# Reshaping a nanobody against ribosome-binding factor A

We begin with a nanobody of 112 residues that finds no settled position on its target, ribosome-binding factor A from Fulvimarina manganoxydans. Every structure and effect here is computed rather than measured, with outcomes drawn from comparing predicted interfaces.

Here is the target: MRDDMDRIETLIRSRIEEDFTNVPIVRVDVKPDTDEDGEDILWVRVIFDGQPADLDRRAVLKSIGRLRDVLEDIDVYDFPVISFASLADVHAASSA

And here is the starting binder: EVQLVESGGGLVQAGGSLRLSCVASGIKLKRNIIAWYRQPPGNERDWVATIFQALIFYADSVKGRFTVSRDNAKNTLYLQMNSLEPEDTATYYCWDDRSDIWGQGTLVTVSS

In silico complex, binder last:
Amino acid sequence: MRDDMDRIETLIRSRIEEDFTNVPIVRVDVKPDTDEDGEDILWVRVIFDGQPADLDRRAVLKSIGRLRDVLEDIDVYDFPVISFASLADVHAASSA
Amino acid sequence: EVQLVESGGGLVQAGGSLRLSCVASGIKLKRNIIAWYRQPPGNERDWVATIFQALIFYADSVKGRFTVSRDNAKNTLYLQMNSLEPEDTATYYCWDDRSDIWGQGTLVTVSS
Repeated sequence: MRDDMDRIETLIRSRIEEDFTNVPIVRVDVKPDTDEDGEDILWVRVIFDGQPADLDRRAVLKSIGRLRDVLEDIDVYDFPVISFASLADVHAASSA
Repeated sequence: EVQLVESGGGLVQAGGSLRLSCVASGIKLKRNIIAWYRQPPGNERDWVATIFQALIFYADSVKGRFTVSRDNAKNTLYLQMNSLEPEDTATYYCWDDRSDIWGQGTLVTVSS
């Protein structure tokens, strides 16, 4: 599972970078978990270098739709739970 | 078997508030991209807001006035509309991205 996670992270980052040409993607963090109903989920945290306003709604939603398809193509059926965080916000949270 | 049913529309004076509901069956709202659209009389459908998990997006024309929320236990999506303007007059629809199913719509009329 952990070796699979590194491969999954690389794949997810690659696909997200294709959709976001106007804002650098710094890192994608992936963590398996279970939700409150006991179903398998995959936490996906996309960290970008820019302002929240730089994230286009259409690009975000397109990436989300593609991500489910990409994961299913490699037999990953964990439900992706996706969030976007700016690099500045991540640094602020770590310093606090 | 996917079904979306909107309710809560009505006549309200400018500056007033309404809360719309969209009850879903055949899907779980927490797992899908779900959106509110509206169609003003004689015009095309306009995007209002989208919710996916914790991500919520609003059209610029409604930011600060409209709030989307979801009750997962009731499988219901809400649109809280405050500070209503006559330009908000429209039939409001919820839409499920994955199934491409629309509800029947609920009419909101904002009088000046």

Residues are numbered straight along each chain, without an antibody scheme. Each variant is built on the best design so far, which we call the reference, and compared with it.

## D97->H

We first replace an aspartate in the binder's CDR3 with histidine. Since the starting pose is uncertain, we cannot say what D97 touches. Next to the reference, the D97->H variant is predicted to bind about equally well. H97 finds no steady partner on the target, so there is little chemistry to interpret, and we keep D97.

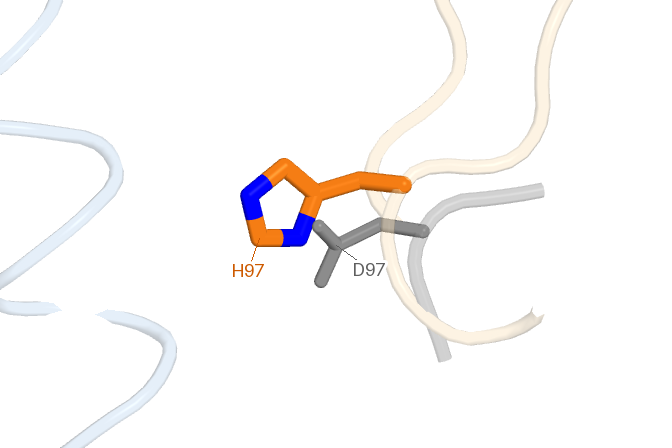
The D97->H site, with the old side chain gray and the new one orange; target residues, blue in close-ups, are too distant to appear here. Only one of the repeated predictions is pictured each time, with dashes for its possible hydrogen bonds; a bond that most other predictions lack is treated as absent in the text.

## F52->V

In CDR2, a phenylalanine, also without assignable contacts, becomes valine. The predicted affinity of the F52->V variant comes out ahead of the reference. The binder now has a defined pose, with V52 resting against L61 and I64 on a target helix. A compact hydrophobic side chain plausibly fits this patch where a large ring does not. This variant becomes the reference.

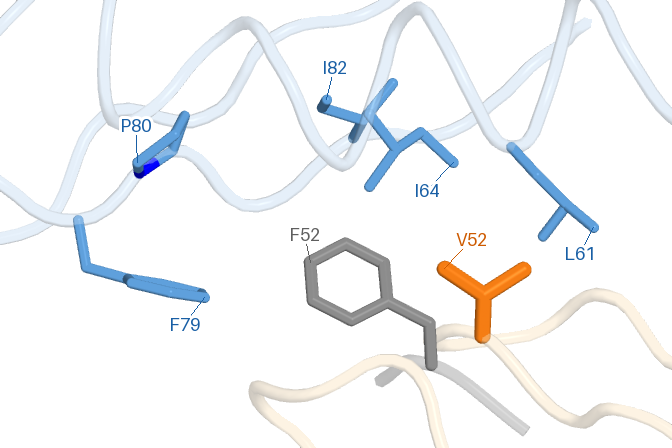
F52->V beside target residues L61, I64, F79, P80 and I82.

## I33->V

Now we trim a methyl group from I33 in CDR1, which only grazes target L61 and G65. The I33->V change hurts predicted binding. The pose becomes uncertain again. Such light contacts do not readily explain that, although isoleucine might help shape the loop. The reference stands.

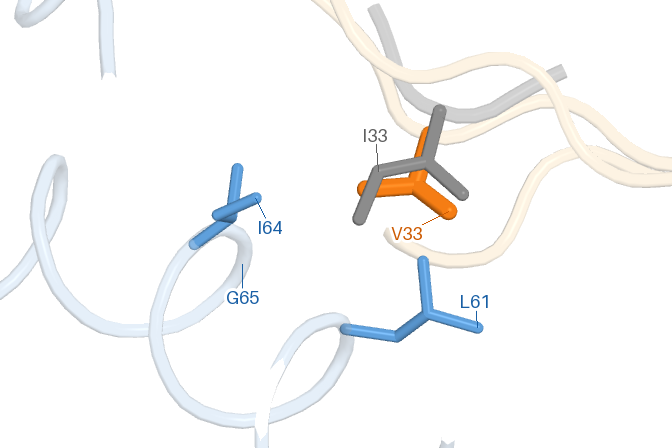
I33->V with target residues L61, I64 and G65.

## R31->L + F57->S

Here two loops change together. In CDR1, R31 forms salt bridges with target D35 and E39 and leans on F79. In CDR2, F57 lies against the target's R57, V60 and L61. With R31->L + F57->S, the binder is expected to bind far less avidly. No reliable pose remains. Leucine cannot pair with acids and serine offers little hydrophobic surface, so either change could be responsible. We keep neither.

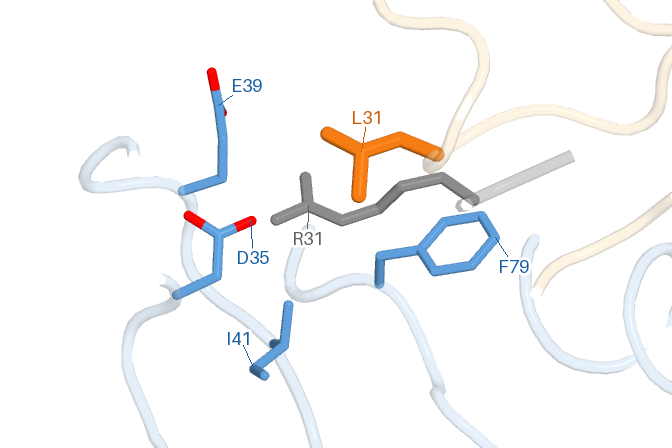
R31->L, one change of the pair, with target residues D35, E39, I41 and F79.

## I34->L

I34 in CDR1 has no consistent contact with the target, and here it becomes its isomer, leucine. If the binder undergoes I34->L, the complex is predicted to form less readily. The binder loses its defined placement, which the contacts do not explain. Perhaps this side chain supports the loop from within. I34 stays.

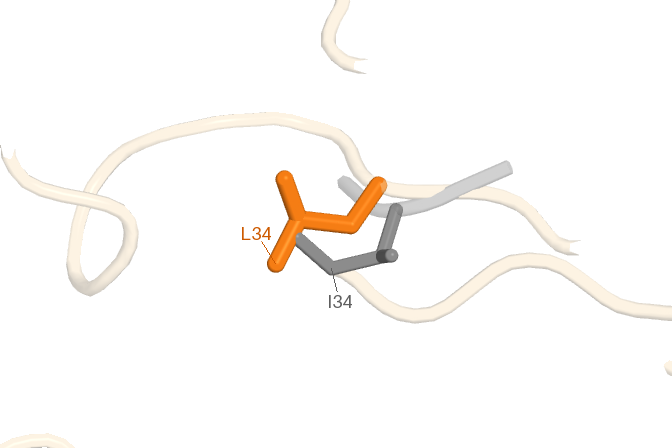
The I34->L site, with no target residue near enough to draw.

## L55->M

Back in CDR2, L55 touches F84 on a target strand, and we exchange it for the more flexible methionine. Next to the reference, the L55->M variant is modelled to bind about as well. M55 keeps that contact and also reaches target V60 and I64. Either hydrophobic residue seems to serve, and touching more residues need not bring a gain. We continue with leucine.

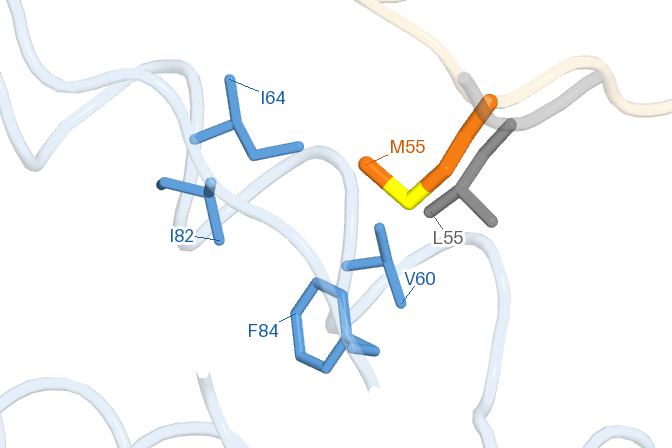
L55->M among target residues V60, I64, I82 and F84.

## F57->M + Y58->S

This variant replaces neighbouring aromatic residues in CDR2. F57 covers target R57, V60 and L61, while Y58 has no regular partner on the target. The computed affinity of F57->M + Y58->S falls behind the reference. The pose is no longer clear. Methionine may be a poor substitute for a flat ring, or the tyrosine may support the binder's own structure; we cannot separate the two. Both changes are dropped.

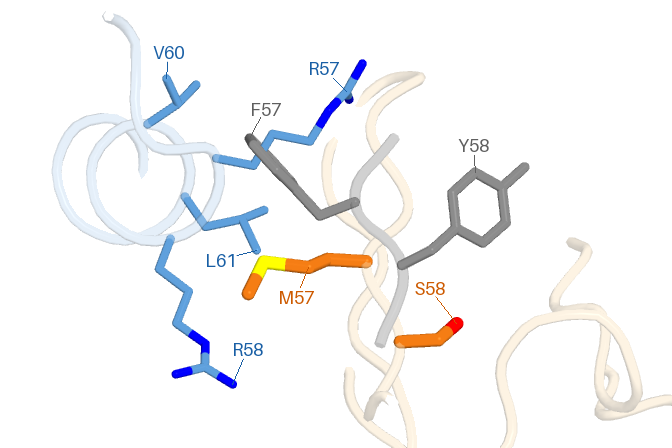
F57->M + Y58->S with target residues R57, R58, V60 and L61.

## F57->Y

Now the binder's F57 changes alone, gaining a hydroxyl on the ring that meets target R57, V60 and L61. The F57->Y change is predicted to hurt binding. The variant has no dependable pose. A likely reason is that the hydroxyl crowds this largely hydrophobic spot, or gives up water without finding a partner. We keep phenylalanine.

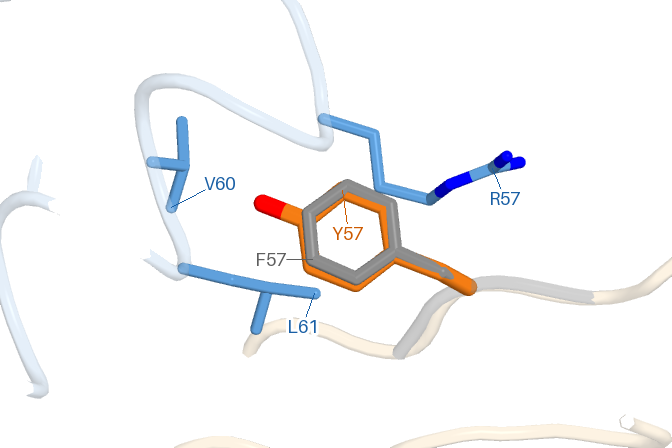
F57->Y laid onto the earlier design's pose, with target residues R57, V60 and L61.

## Q53->L + R98->S

Q53 in CDR2 hydrogen-bonds to the backbone of target P80 and I82 and rests on V81. R98 in CDR3 forms a salt bridge with target D69 and lies against R68, despite their like charges. With Q53->L + R98->S, we expect the binder to hold the target less avidly. Its position becomes uncertain. A leucine side chain cannot make hydrogen bonds and serine has no charge, so either loss could matter. The reference is unchanged.

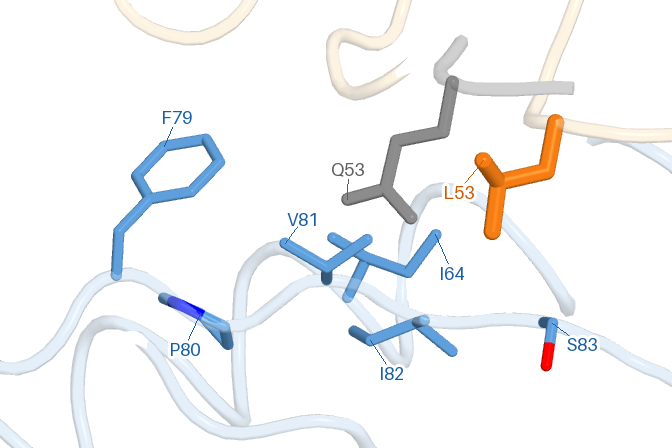
Q53->L, one change of the pair, with target I64 and the stretch from F79 to S83.

## R31->S + R98->W

Here we replace two binder arginines: R31, which meets target D35, E39 and F79, and R98, which meets target R68 and D69. After R31->S + R98->W, the complex is predicted to form far less readily. No clear arrangement emerges. Losing positive charges opposite two acidic patches is a plausible cause, though the bulk of tryptophan could contribute too. The pair is set aside.

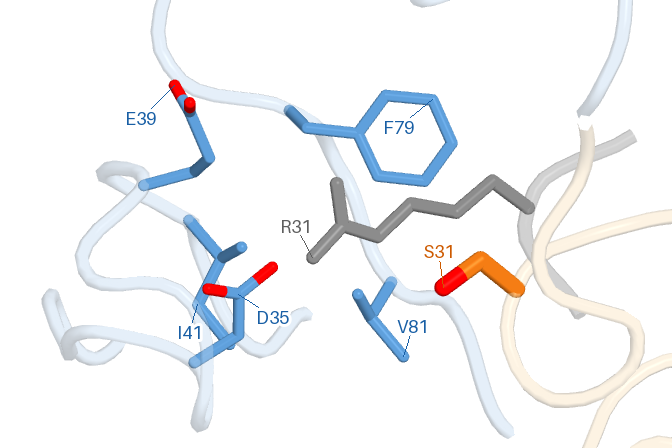
R31->S, one change of the pair, with target residues D35, E39, I41, F79 and V81.

## F57->L + R98->A

This pair removes the F57 ring from target R57, V60 and L61, and cuts R98 back from target R68 and D69. Next to the reference, the F57->L + R98->A variant is predicted to bind far worse. It cannot be placed reliably. Leucine is hydrophobic but differently shaped, and alanine can form no salt bridge; how the cost divides is unknown. Neither goes forward.

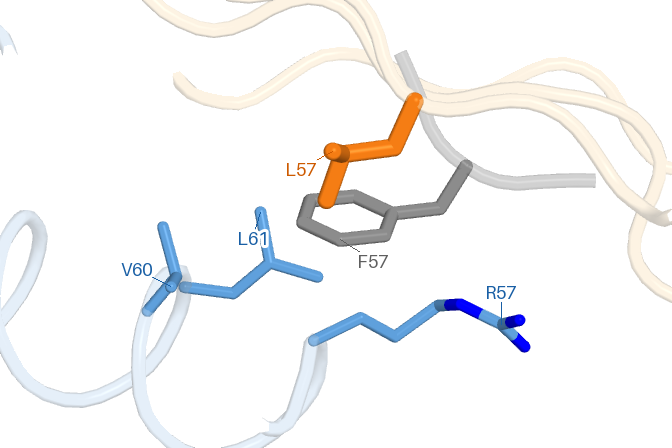
F57->L, one change of the pair, with target residues R57, V60 and L61.

## R31->K + T50->Q

R31, paired with target D35 and E39 and lying on F79, now becomes lysine. In CDR2, T50, which touches target L61, becomes glutamine. The modelled affinity of R31->K + T50->Q comes out ahead of the reference.

The pose shifts. K31 keeps both salt bridges and presses against target D35 and V81, while Q50 retains the L61 contact and adds a hydrogen bond to target R57. Elsewhere, the binder's D97 gains a salt bridge to target R68, and its K28 loses those to target D37 and E39. Glutamine's longer reach may help while lysine preserves the charge, but neither change is isolated. Both enter the new reference.

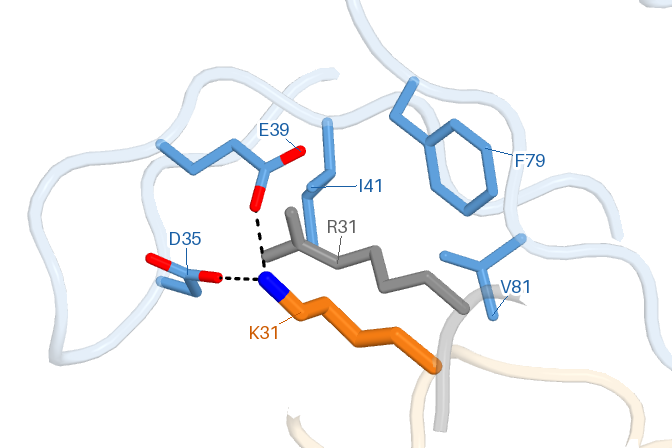
R31->K, one change of the pair, with target residues D35, E39, I41, F79 and V81.

## K31->R + I33->P

Within CDR1, K31, which engages target D35, E39 and V81, returns to arginine. I33, now sitting against target L61 and I64, becomes proline. The K31->R + I33->P changes help predicted binding greatly.

The binder moves again. R31 pairs with target D35 and lies across F79 and V81, and P33 touches I64. Q50 adds a hydrogen bond to the backbone of target R57, V52 reaches V60, and D97 now pairs with target K62, leaving R68. Proline may hold CDR1 in a shape that seats the neighbouring loops better, but the arginine could share the credit. This is our new reference.

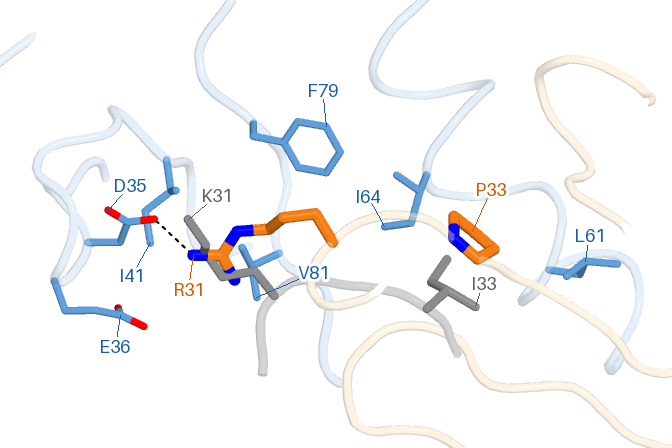
K31->R + I33->P with target residues including D35, L61, I64, F79 and V81.

## D97->E

The binder's D97 lies against target K62 and forms a salt bridge with it. Glutamate keeps the charge and adds a methylene. With D97->E, the binder is expected to bind far less avidly. E97 touches target L61 and no longer pairs with K62. P33 also loses target I64, and Q50 its bond to the R57 backbone. The salt bridge apparently depends on length as well as charge, and we keep aspartate.

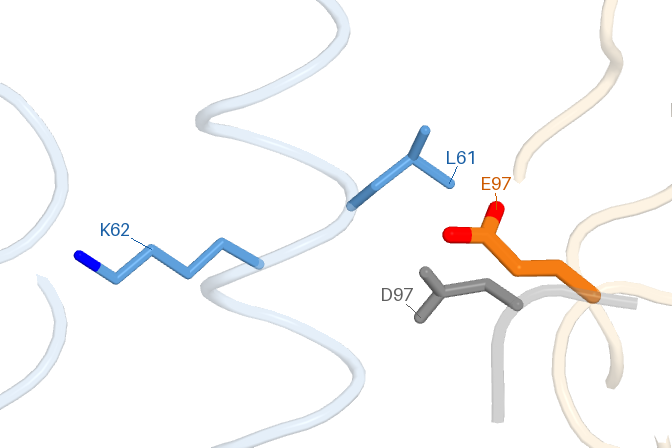
D97->E beside target residues L61 and K62.

## R31->W + D97->I

Now two charged binder residues become hydrophobic: R31, which meets target D35, F79 and V81, and D97, the partner of target K62. If the binder undergoes R31->W + D97->I, the modelled complex forms far less readily. In a shifted pose, W31 rests on target W43 and V81, and I97 on L61 and I64. These greasy contacts seem unable to make up for the lost salt bridges and Q50's lost hydrogen bond to target R57. The reference holds.

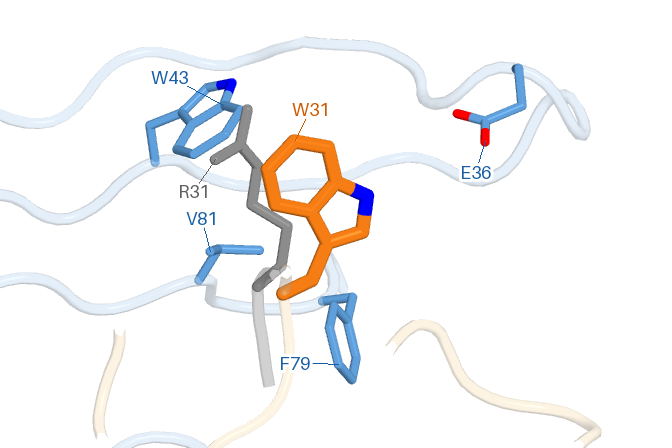
R31->W, with the old binder laid onto the new pose, near target residues E36, W43, F79 and V81.

## R31->S

This time R31 changes alone, with serine replacing the side chain that reaches target D35, F79 and V81. Next to the reference, the R31->S variant is computed to bind far worse. The binder no longer settles in a clear position. Here the cost belongs to position 31, probably because serine lacks both the charge for the acid and the length for the hydrophobic strand. Arginine stays.

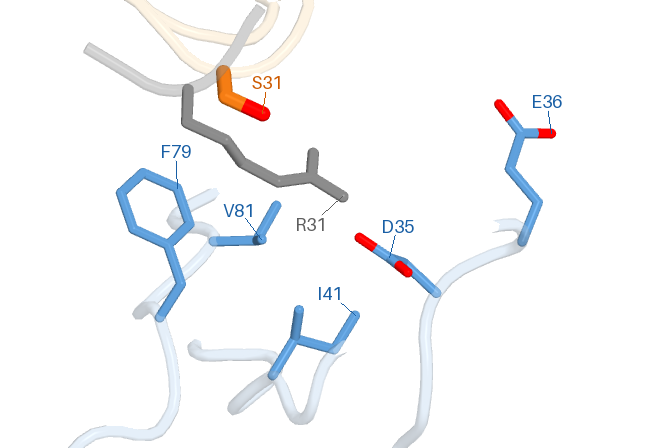
R31->S with target residues D35, E36, I41, F79 and V81.

## V52->T

The binder's V52 nestles against target V60 and L61. Threonine has nearly the same shape, with a hydroxyl in place of one methyl. The predicted affinity of the V52->T variant comes out far behind the reference. T52 keeps V60 but loses L61, and a new salt bridge from binder K28 to target D37 does not compensate. Burying a polar group on this hydrophobic helix face is the likely penalty. We keep valine.

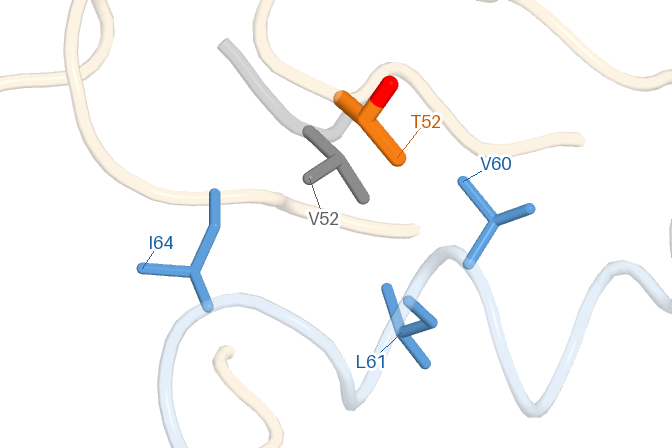
V52->T with target residues V60, L61 and I64.

## What this target wants from a binder

The best design overall is the one reached with K31->R + I33->P. Because position 31 has returned to arginine, it differs from the start by I33->P + T50->Q + F52->V. It has a confidently modelled interface and is predicted to bind far better than the starting design.

Its sequence is: EVQLVESGGGLVQAGGSLRLSCVASGIKLKRNPIAWYRQPPGNERDWVAQIVQALIFYADSVKGRFTVSRDNAKNTLYLQMNSLEPEDTATYYCWDDRSDIWGQGTLVTVSS

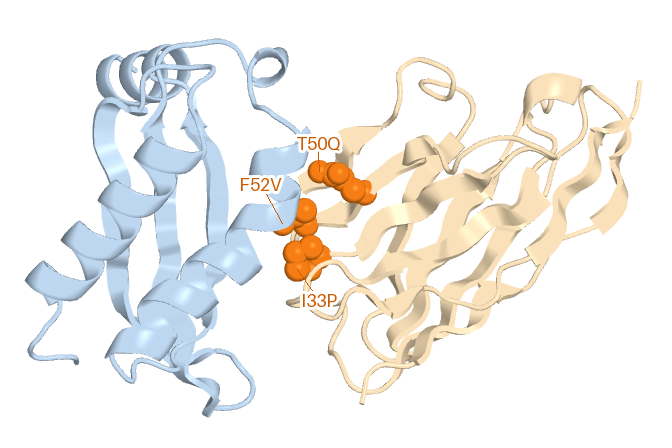
The whole final complex, with the target pale blue, the binder pale orange and the side chains that differ from the start as orange spheres.

At the centre, the predictions favor a close hydrophobic fit to the target helix bearing V60, L61 and I64. That means a small, nonpolar valine at binder position 52 and phenylalanine at 57. Proline at 33 joins this patch, although its benefit is seen only together with the return of R31. Binder position 55, over target F84, accepts leucine or methionine.

Around that core, the favored design makes well-placed polar contacts. R31 offers a long, positive side chain to target D35, F79 and V81, and D97 offers a short acid to target K62. Q50 hydrogen-bonds to target R57, Q53 to the backbone of P80 and I82, and R98 pairs with target D69 and E72. Those last three binder positions change only in pairs, so their individual worth is less certain.

The predictions argue against adding a hydroxyl at binder position 52 or 57, placing a bulky ring at 52, lengthening the acid at 97, or trading salt bridges for hydrophobic contact. On this surface, they favor side chains that match in length and shape as well as in charge and polarity.